A nanobody against an acidic face of a protein-disulfide reductase

Our site centers on a phenylalanine, an aromatic ring on a helix otherwise crowded with glutamate and aspartate. It belongs to a protein-disulfide reductase from the Strongyloididae, and the sequence here may be just one domain of that protein. Every structure and binding effect we discuss is computed, and none is measured.

Here is the target: MNVQKLVNDVDLYRGEENEGKGSSILKGHVVGLYFSAGWCGPCRQFTPKLKRFYENVKKEGKKFEIIFISVDREKEDCFEYYEEKMGKWLMMDYNLDDAQSLKEQCSIQTIPSFKIVKSDGTIVVEDARSAVVDEGSDNPLALFEKWEQYAF

And here is the starting nanobody: QVKLEESGGGSVQTGGSLRLTCAASGRTQFVLSTGWFRQAPGKEREFVSGIIRSGDSTGYADSVKGRFTISRDNAKNTVDLQMNSLKPEDTAIYYCAAAAKKRVLYREEDFKYWGQGTQVTVSS

Predicted structure:
């Protein structure tokens, strides 16, 4: 799996701020790869659940980063969707070729898709979307701590 | 970061023209709607004109319709305001503002990014 190259060697952004290379900012974190688009109805339903989960985990001081990887068909839709709907997490800059390469390496067939990886890119949870939906509201910290054990 | 810089301000006589430019830099992907506002001495800041980055939508305050024209150059990340038939009541500091929304925005609170402003003075 070469996810590490695609995320670690690119700049990652939190809104308008360049946070630096993934290799620098993801070290020591549980990392979620979030494939999504504003045109996708199920994505728009899932994103608020993921946002609540993320916020609850971050409030407890946990080292957790989510990276939005857009499959929006137009750049402007990506940035409007991120600004209006997403949590204060990371995004890759808009690039459909990079998004397609990541989708292939992660075996992404549908969106929304959410996978947990180590900071080195190793996938440790293949279907984190279902976990957030099923467990993330009632027991967010317990769910995150399971992922933390898998990642470390 | 997003940075907006106004230029083109100055002094002209009544009936004159000026062209203001708003140049965006940094993460301009978040500049999807751009507006011009103005603030005259002792008055509240008011909407002048707005434009979206993609498409043909524009907006104008009633007081400037027919005299001002907003336009954009997406390759340069600029938005221009051509101001014709200027009047003394157009005297103000003009501000450029932007937000990541795909529609024309009219209210000050709708905009996230702001320039420092440029003075326009129209003399009798």
């Amino acid at each position: 799996m070469n996810v590490q190259k695609l995320v670690n060697d690119v700049d990652l952004y939190r809104g308008e701020e360049n946070e630096g290379k993934g290799s620098s900012i993801l070290k020591g974190h549980v990392v979620g790869l979030y494939f999504s688009a504003g045109w996708c109805g199920p994505c728009r339903q899932f994103t608020p659940k993921l946002k609540r989960f993320y916020e609850n985990v971050k409030k407890e001081g946990k080292k957790f980063e989510i990276i939005f990887i857009s499959v929006d068909r137009e750049k402007e839709d990506c940035f409007e969707y991120y600004e209006e709907k997403m949590g204060k997490w990371l995004m890759m800059d808009y690039n459909l070729d990079d998004a397609q390469s990541l989708k292939e390496q992660c075996s992404i067939q549908t969106i929304p898709s959410f996978k947990i990886v180590k900071s080195d890119g190793t996938i440790v949870v293949e279907d984190a979307r279902s976990a957030v939906v099923d467990e993330g509201s009632d027991n967010p910290l317990a769910l995150f701590e399971k992922w933390e054990q898998y990642a470390f | 970061q997003v940075k907006l810089e106004e230029s083109g301000g100055g002094s002209v006589q009544t009936g004159g023209s000026l062209r203001l430019t708003c140049a965006a830099s940094g993460r301009t992907q978040f500049v999807l709607s751009t507006g011009w506002f103005r603030q005259a001495p002792g008055k509240e800041r008011e909407f002048v004109s707005g434009i979206i980055r993609s498409g043909d939508s524009t907006g104008y305050a009633d007081s400037v319709k027919g005299r001002f024209t907003i336009s954009r150059d997406n390759a340069k990340n600029t938005v221009d305001l051509q101001m014709n038939s200027l009047k003394p009541e157009d005297t103000a500091i003009y501000y450029c503002a932007a937000a990541a929304k795909k529609r024309v925005l009219y209210r000050e609170e709708d905009f996230k990014y702001w320039g420092q402003g440029t003075q326009v003075t129209v003399s009798s």

We number each chain sequentially, with no antibody scheme. The ring is the target's Phe79, and its helix also carries Glu76, Asp77, Glu80, Tyr82 and Glu83. Nearby are Tyr13 and Gly15 in a strand, and Glu16 and Asp93 in loops. The nanobody meets this surface with all three CDR loops and its N-terminus. Each candidate is made from, and compared with, the best design so far, which we call the reference.

We begin with F30L and L32W, both in CDR1, and predicted binding is greatly reduced. In the reference, the binder's Phe30 lies against the target's Gly15, Glu16, Phe79 and Tyr82, while Leu32 rests on Glu76 and Glu80. The candidate cannot be placed reliably. One side chain shrinks as the other grows, and either could spoil the fit.

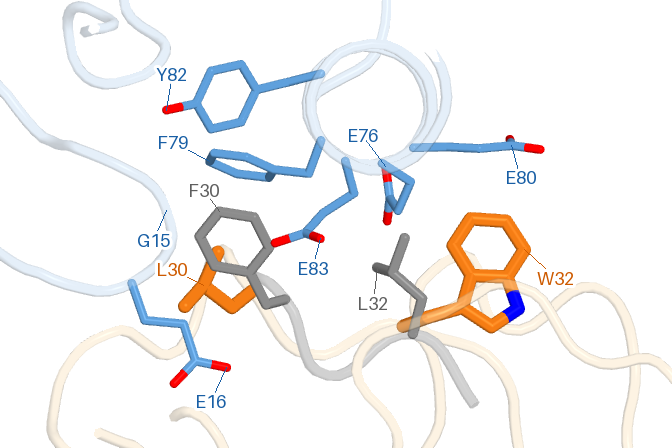
F30L and L32W near Phe79, Tyr82, Glu76 and Glu80, with old side chains gray, new ones orange and target residues blue. Here and below, any dashes link polar atoms that lie close in one sampled model; the text counts only contacts that most of the models share.

K112H, in CDR3, makes the nanobody much less likely to bind, by the model. Lys112 forms salt bridges with the target's Glu16 and Glu83, whereas histidine only grazes Glu83. The binder's Arg53 also loses its bridge to Glu76. Shorter and mostly neutral, histidine is probably a poor partner for these carboxylates.

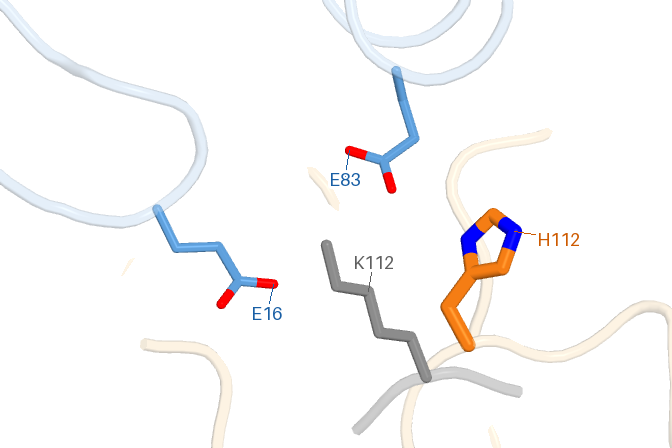
K112H beside the target's Glu16 and Glu83.

With Q29E in CDR1 and R53G in CDR2, the modelled interface deteriorates sharply. Glu29 keeps the glutamine's contact with the target's Phe79 but brings a negative charge close to Asp93. Glycine gives up the arginine's bridge to Glu76, and the binder's Lys101 loses its bridge to Glu84. Both substitutions make the binder more negative against an acidic surface, though we cannot divide the blame.

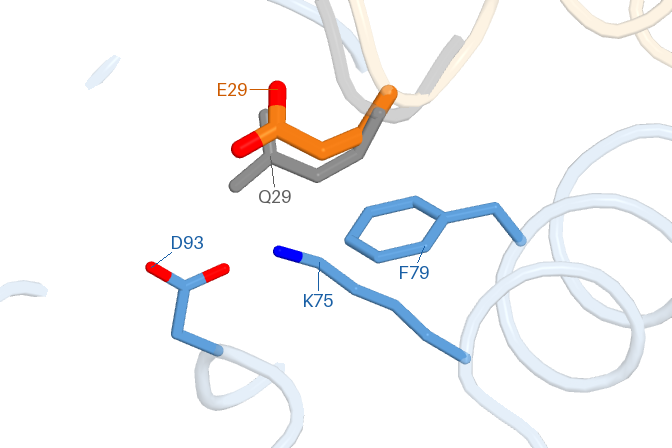
Q29E with the target's Lys75, Phe79 and Asp93.

F30W is computed to be strongly unfavorable. The phenylalanine's contacts around the target's Phe79 and Tyr82 give way to no dependable binding arrangement. Tryptophan is aromatic too, so the space presumably selects for size and shape as well.

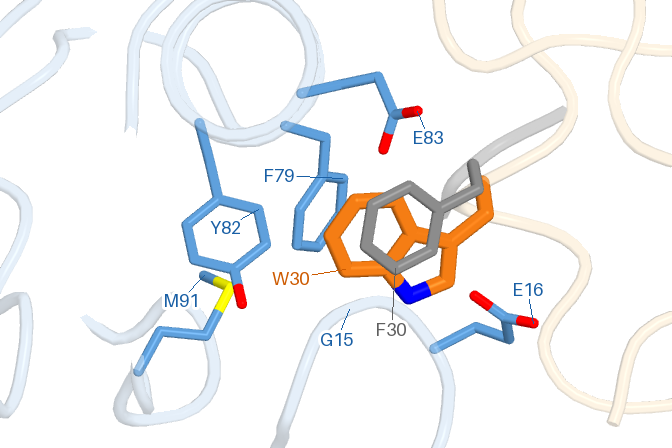
F30W among the target's Gly15, Glu16, Phe79 and Tyr82.

Next is Y106R, in CDR3, and predicted binding is improved. Neither tyrosine nor arginine touches the target steadily, and the salt bridges from the binder's Arg53 to Glu76 and Lys101 to Glu84 actually disappear. The contacts do not explain this result. Extra positive charge may help at a distance, or the loop may settle differently. This candidate becomes the reference.

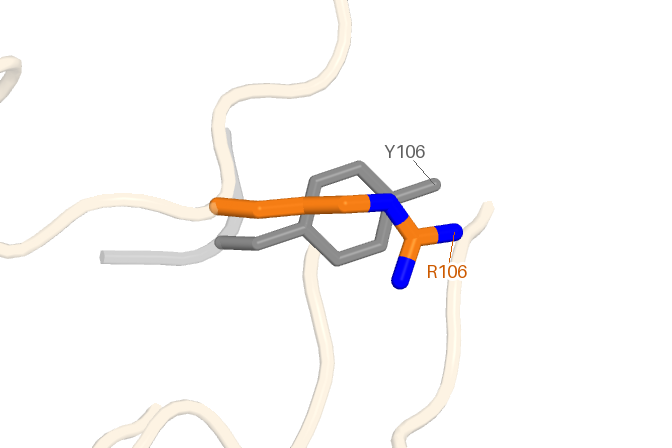
Y106R, with no target residue close enough to draw.

A99V, also in CDR3, leaves predicted binding essentially unchanged. Neither side chain makes lasting contact with the target. A salt bridge appears between the binder's Arg103 and the target's Glu84, without evident benefit, and the reference keeps its alanine.

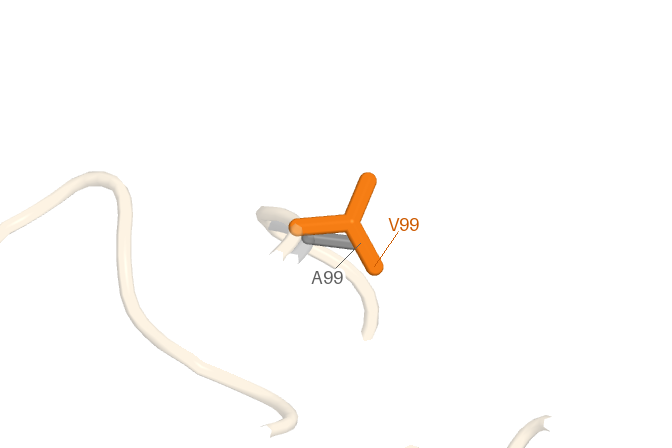
A99V, with no target residue within drawing range.

The pair F30E and Y113K is far less likely to bind, by the model. In this reference, Phe30 touches the target's Glu83 as well as its earlier partners, and Tyr113 in CDR3 hydrogen bonds to Glu16. The candidate finds no convincing position. A carboxylate in the ring's place is a plausible culprit, but the lysine's own effect is hidden.

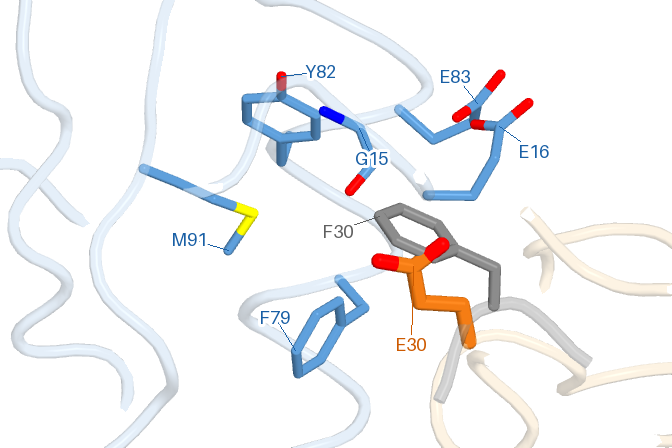
F30E laid onto the earlier design's pose, near the target's Glu16, Phe79, Tyr82 and Glu83.

Now take F30D alone: the modelled interface deteriorates severely. Again there is no trustworthy placement. Aspartate cannot supply the broad nonpolar face that Phe30 offers the target's Phe79 and Tyr82, and it would put a negative charge near Glu16 and Glu83. An acid here is enough to undo the prediction.

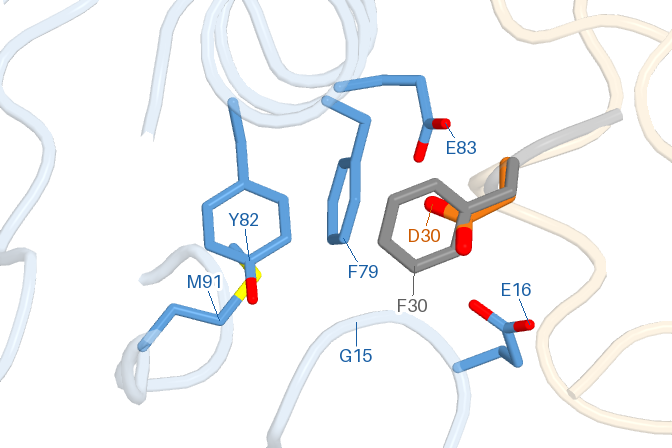
F30D laid onto the earlier design's pose, near the target's Glu16, Phe79, Tyr82 and Glu83.

For L32F, predicted binding is heavily reduced. Leucine rests against the target's Glu76 and Glu80, and with phenylalanine the complex is no longer well defined. A rigid ring may be too bulky against this helix, which would also fit the earlier candidate containing tryptophan here.

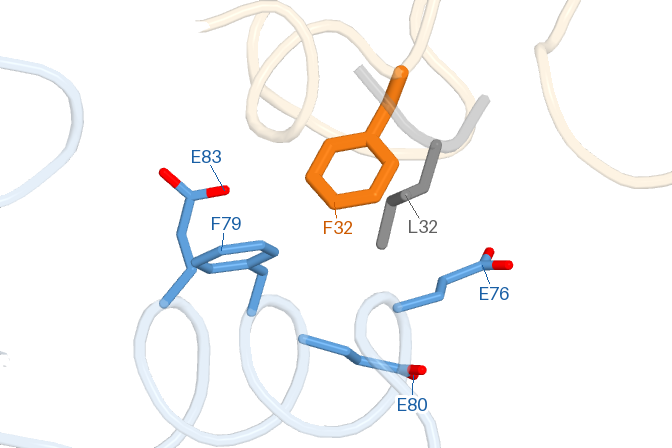
L32F beside the target's Glu76, Phe79 and Glu80.

D110E and Y113R, both in CDR3, are together computed to be favorable. Position 110 has no stable target contact with either acid. At 113, the tyrosine's hydrogen bond to the target's Glu16 is replaced by arginine salt bridges to Glu16 and Glu83, which the binder's Lys112 gives up. The binder's Val2 now touches Glu16 and makes a backbone hydrogen bond with it, and Lys101 regains Glu84. Arginine's long, forked side chain suits the span between two acids and is the likelier contributor, although neither substitution is tested alone. Both pass into the new reference.

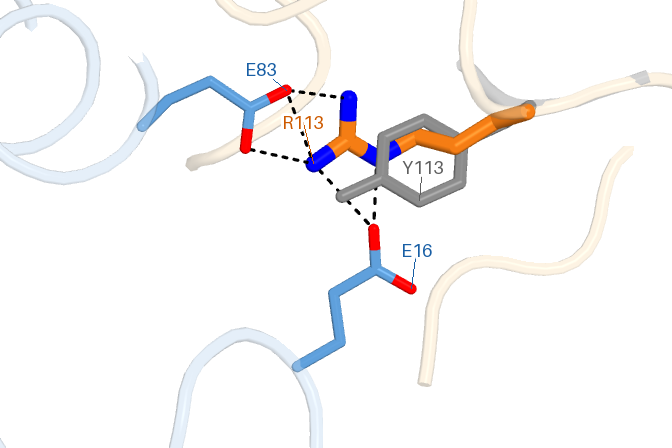
Y113R with the target's Glu16 and Glu83.

With R27N, in CDR1, the nanobody is less likely to bind, by the model. Arg27 lies along the target's Tyr13, Glu16 and Phe79, hydrogen bonds to the backbone of Gly15 and forms a salt bridge with Asp93. Asparagine reaches only Glu16, touching it and bonding to its backbone. The binder's Gln29 gains a hydrogen bond to Lys75, but this apparently cannot replace the arginine's reach and charge.

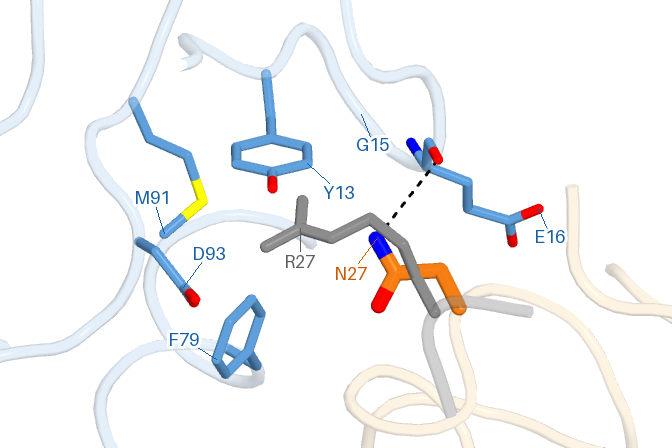
R27N near the target's Tyr13, Gly15, Glu16, Phe79 and Asp93.

We return to A99V, now on the reference carrying Glu110 and Arg113, and the modelled interface improves. Where alanine makes no lasting contact, valine brushes the target's Glu83. Its neighbor Ala100 gains a backbone hydrogen bond to Glu83, while Lys101 loses Glu84. The branched side chain may nudge the loop into a better position. Since the same substitution was neutral earlier, its value seems to depend on its surroundings. Val99 joins the reference.

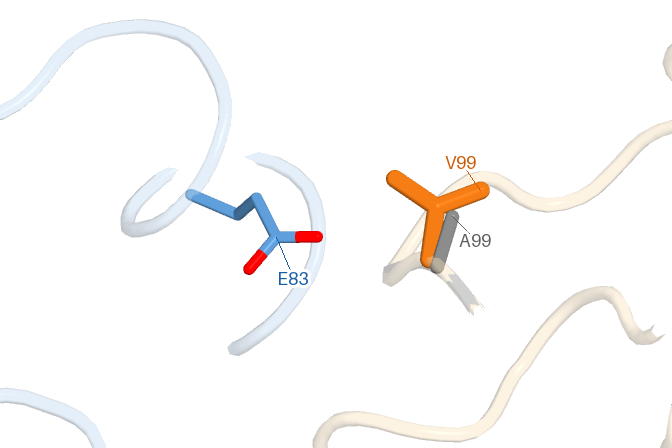
A99V beside the target's Glu83.

Q29M with R53H is computed to be highly unfavorable. In the reference, Gln29 leans on the target's Phe79 and Arg53 has only a glancing contact with Glu76. The candidate has no reliable docking position. Methionine looks reasonable beside a ring, and the arginine contact is slight, so the contacts offer little explanation. Lost positive charge may play a part.

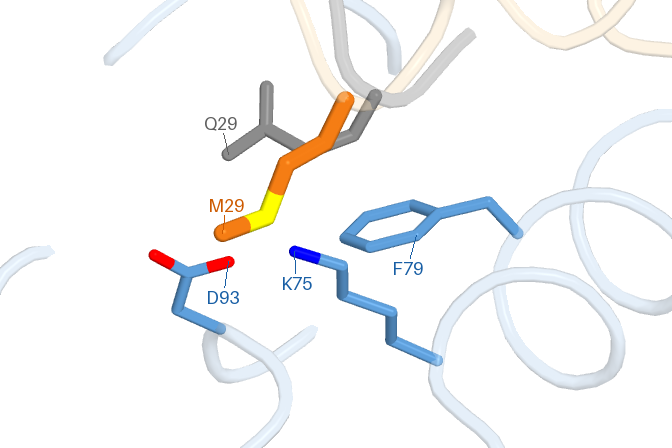
Q29M with the target's Lys75, Phe79 and Asp93.

Under R27D, predicted binding is drastically reduced. The arginine's network from the target's Tyr13 to Asp93 is replaced by no credible arrangement at all. Aspartate is about as short as asparagine but would also repel Glu16 and Asp93, which may be why it fares worse.

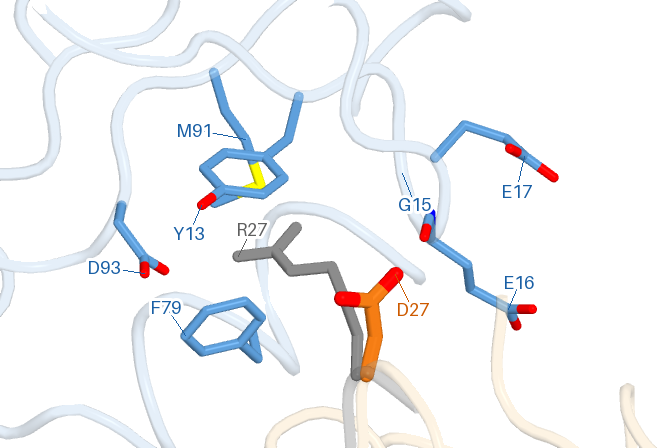
R27D laid onto the earlier design's pose, near the target's Tyr13, Glu16, Phe79 and Asp93.

Combining F30L with R53D makes the nanobody much less likely to bind, by the model. Leucine keeps the ring's contacts with the target's Glu16 and Phe79 but misses Gly15 and Tyr82. Asp53 turns a light touch on Glu76 into an approach between like charges, and the binder's Ser54 loses its hydrogen bond to that glutamate. Poorer filling and repulsion could both contribute.

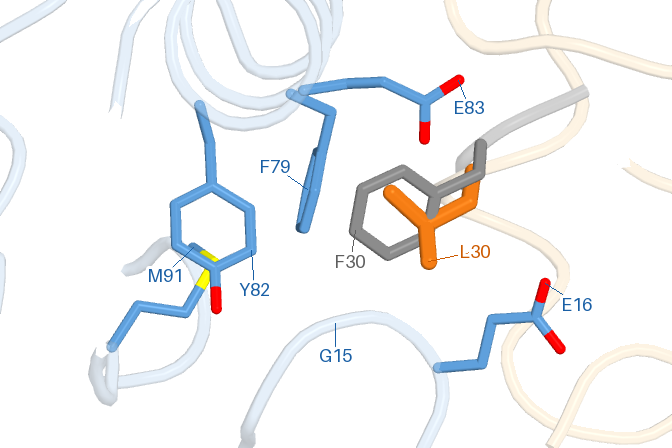
F30L among the target's Gly15, Glu16, Phe79 and Tyr82.

With R27Y, the modelled interface deteriorates greatly. Tyrosine still lies against the target's Tyr13, Glu16 and Phe79, and it hydrogen bonds to Asp93, but the salt bridge and the bond to the Gly15 backbone are gone. Elsewhere, the binder's Ser54 loses its bond to Glu76, and Ala100 and Arg113 lose theirs to Glu83. New contacts, including a bridge from Lys112 to Glu83, do not compensate. Covering the same surface seems insufficient without arginine's charge and hydrogen bonding.

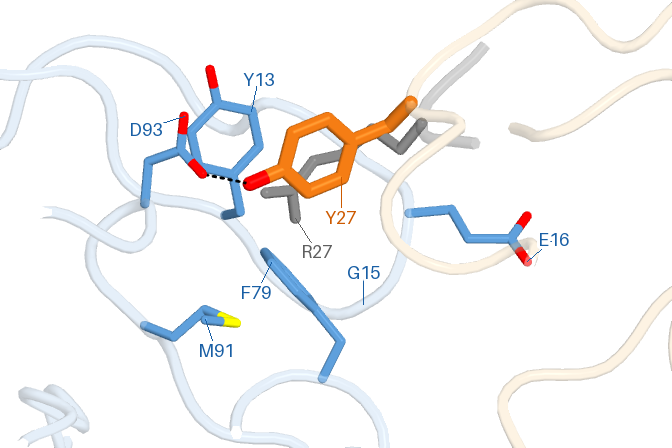
R27Y near the target's Tyr13, Gly15, Glu16, Phe79 and Asp93.

A100L, in CDR3, is computed to be very unfavorable. Ala100 sits against the target's Glu83 and hydrogen bonds to it through the backbone, while the leucine candidate cannot be positioned with any certainty. Such a close approach probably leaves room only for a small side chain.

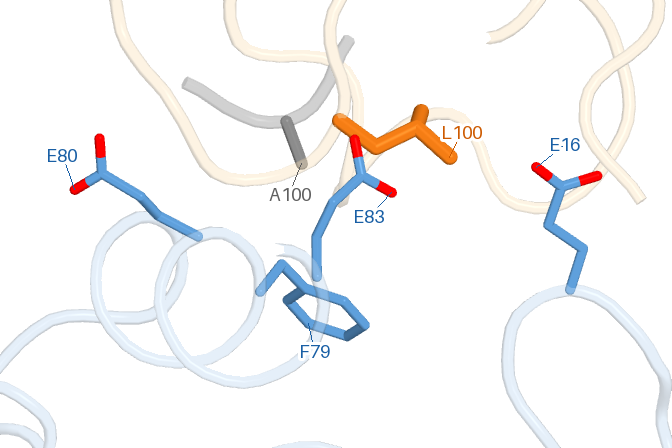
A100L laid onto the earlier design's pose, near the target's Phe79, Glu80 and Glu83.

The best design overall therefore carries A99V, Y106R, D110E and Y113R, all in CDR3. Its predicted binding is greatly improved over the start, and its interface is modelled with confidence.

Its sequence is: QVKLEESGGGSVQTGGSLRLTCAASGRTQFVLSTGWFRQAPGKEREFVSGIIRSGDSTGYADSVKGRFTISRDNAKNTVDLQMNSLKPEDTAIYYCAAVAKKRVLRREEEFKRWGQGTQVTVSS

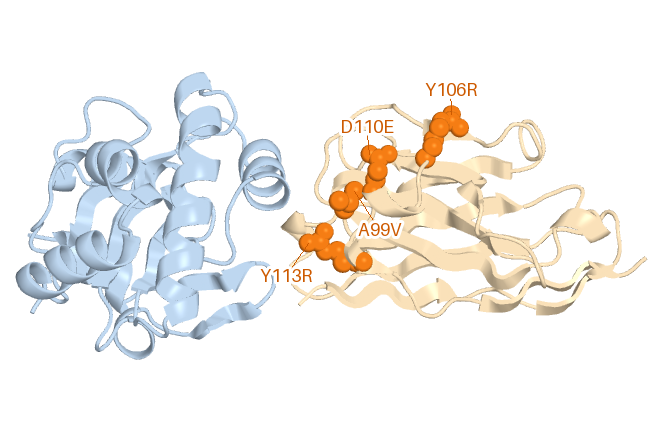
The final complex, with the target pale blue, the binder pale orange and side chains that differ from the start as orange spheres.

So what does this target want? The predictions favor a close fit around its Phe79, surrounded by positive charges that meet its acids. In the binder's CDR1, that means phenylalanine at 30 against Phe79 and Tyr82, arginine at 27 reaching Gly15 and Asp93, and leucine at 32 beside Glu76. In CDR3, they favor a small alanine at 100 against Glu83 and arginine at 113 bridging Glu16 and Glu83, the latter tested only alongside Glu110. Arginine at 106 helps without steady contact, and valine at 99 helps in the later background. The binder's Lys102, which pairs with Asp77, its Ser54, which bonds to Glu76, and its N-terminus at Glu16 complete the interface, though none is varied here.

The predictions disfavor larger side chains at binder positions 30, 32 and 100, every replacement tried for Arg27, and histidine at 112 while that lysine holds the salt bridges. Gln29 and Arg53 are changed only in pairs, all unfavorable, so keeping them is the cautious choice. New acids facing the target are best avoided, since every candidate with one at 27, 29, 30 or 53 is predicted to bind far less well.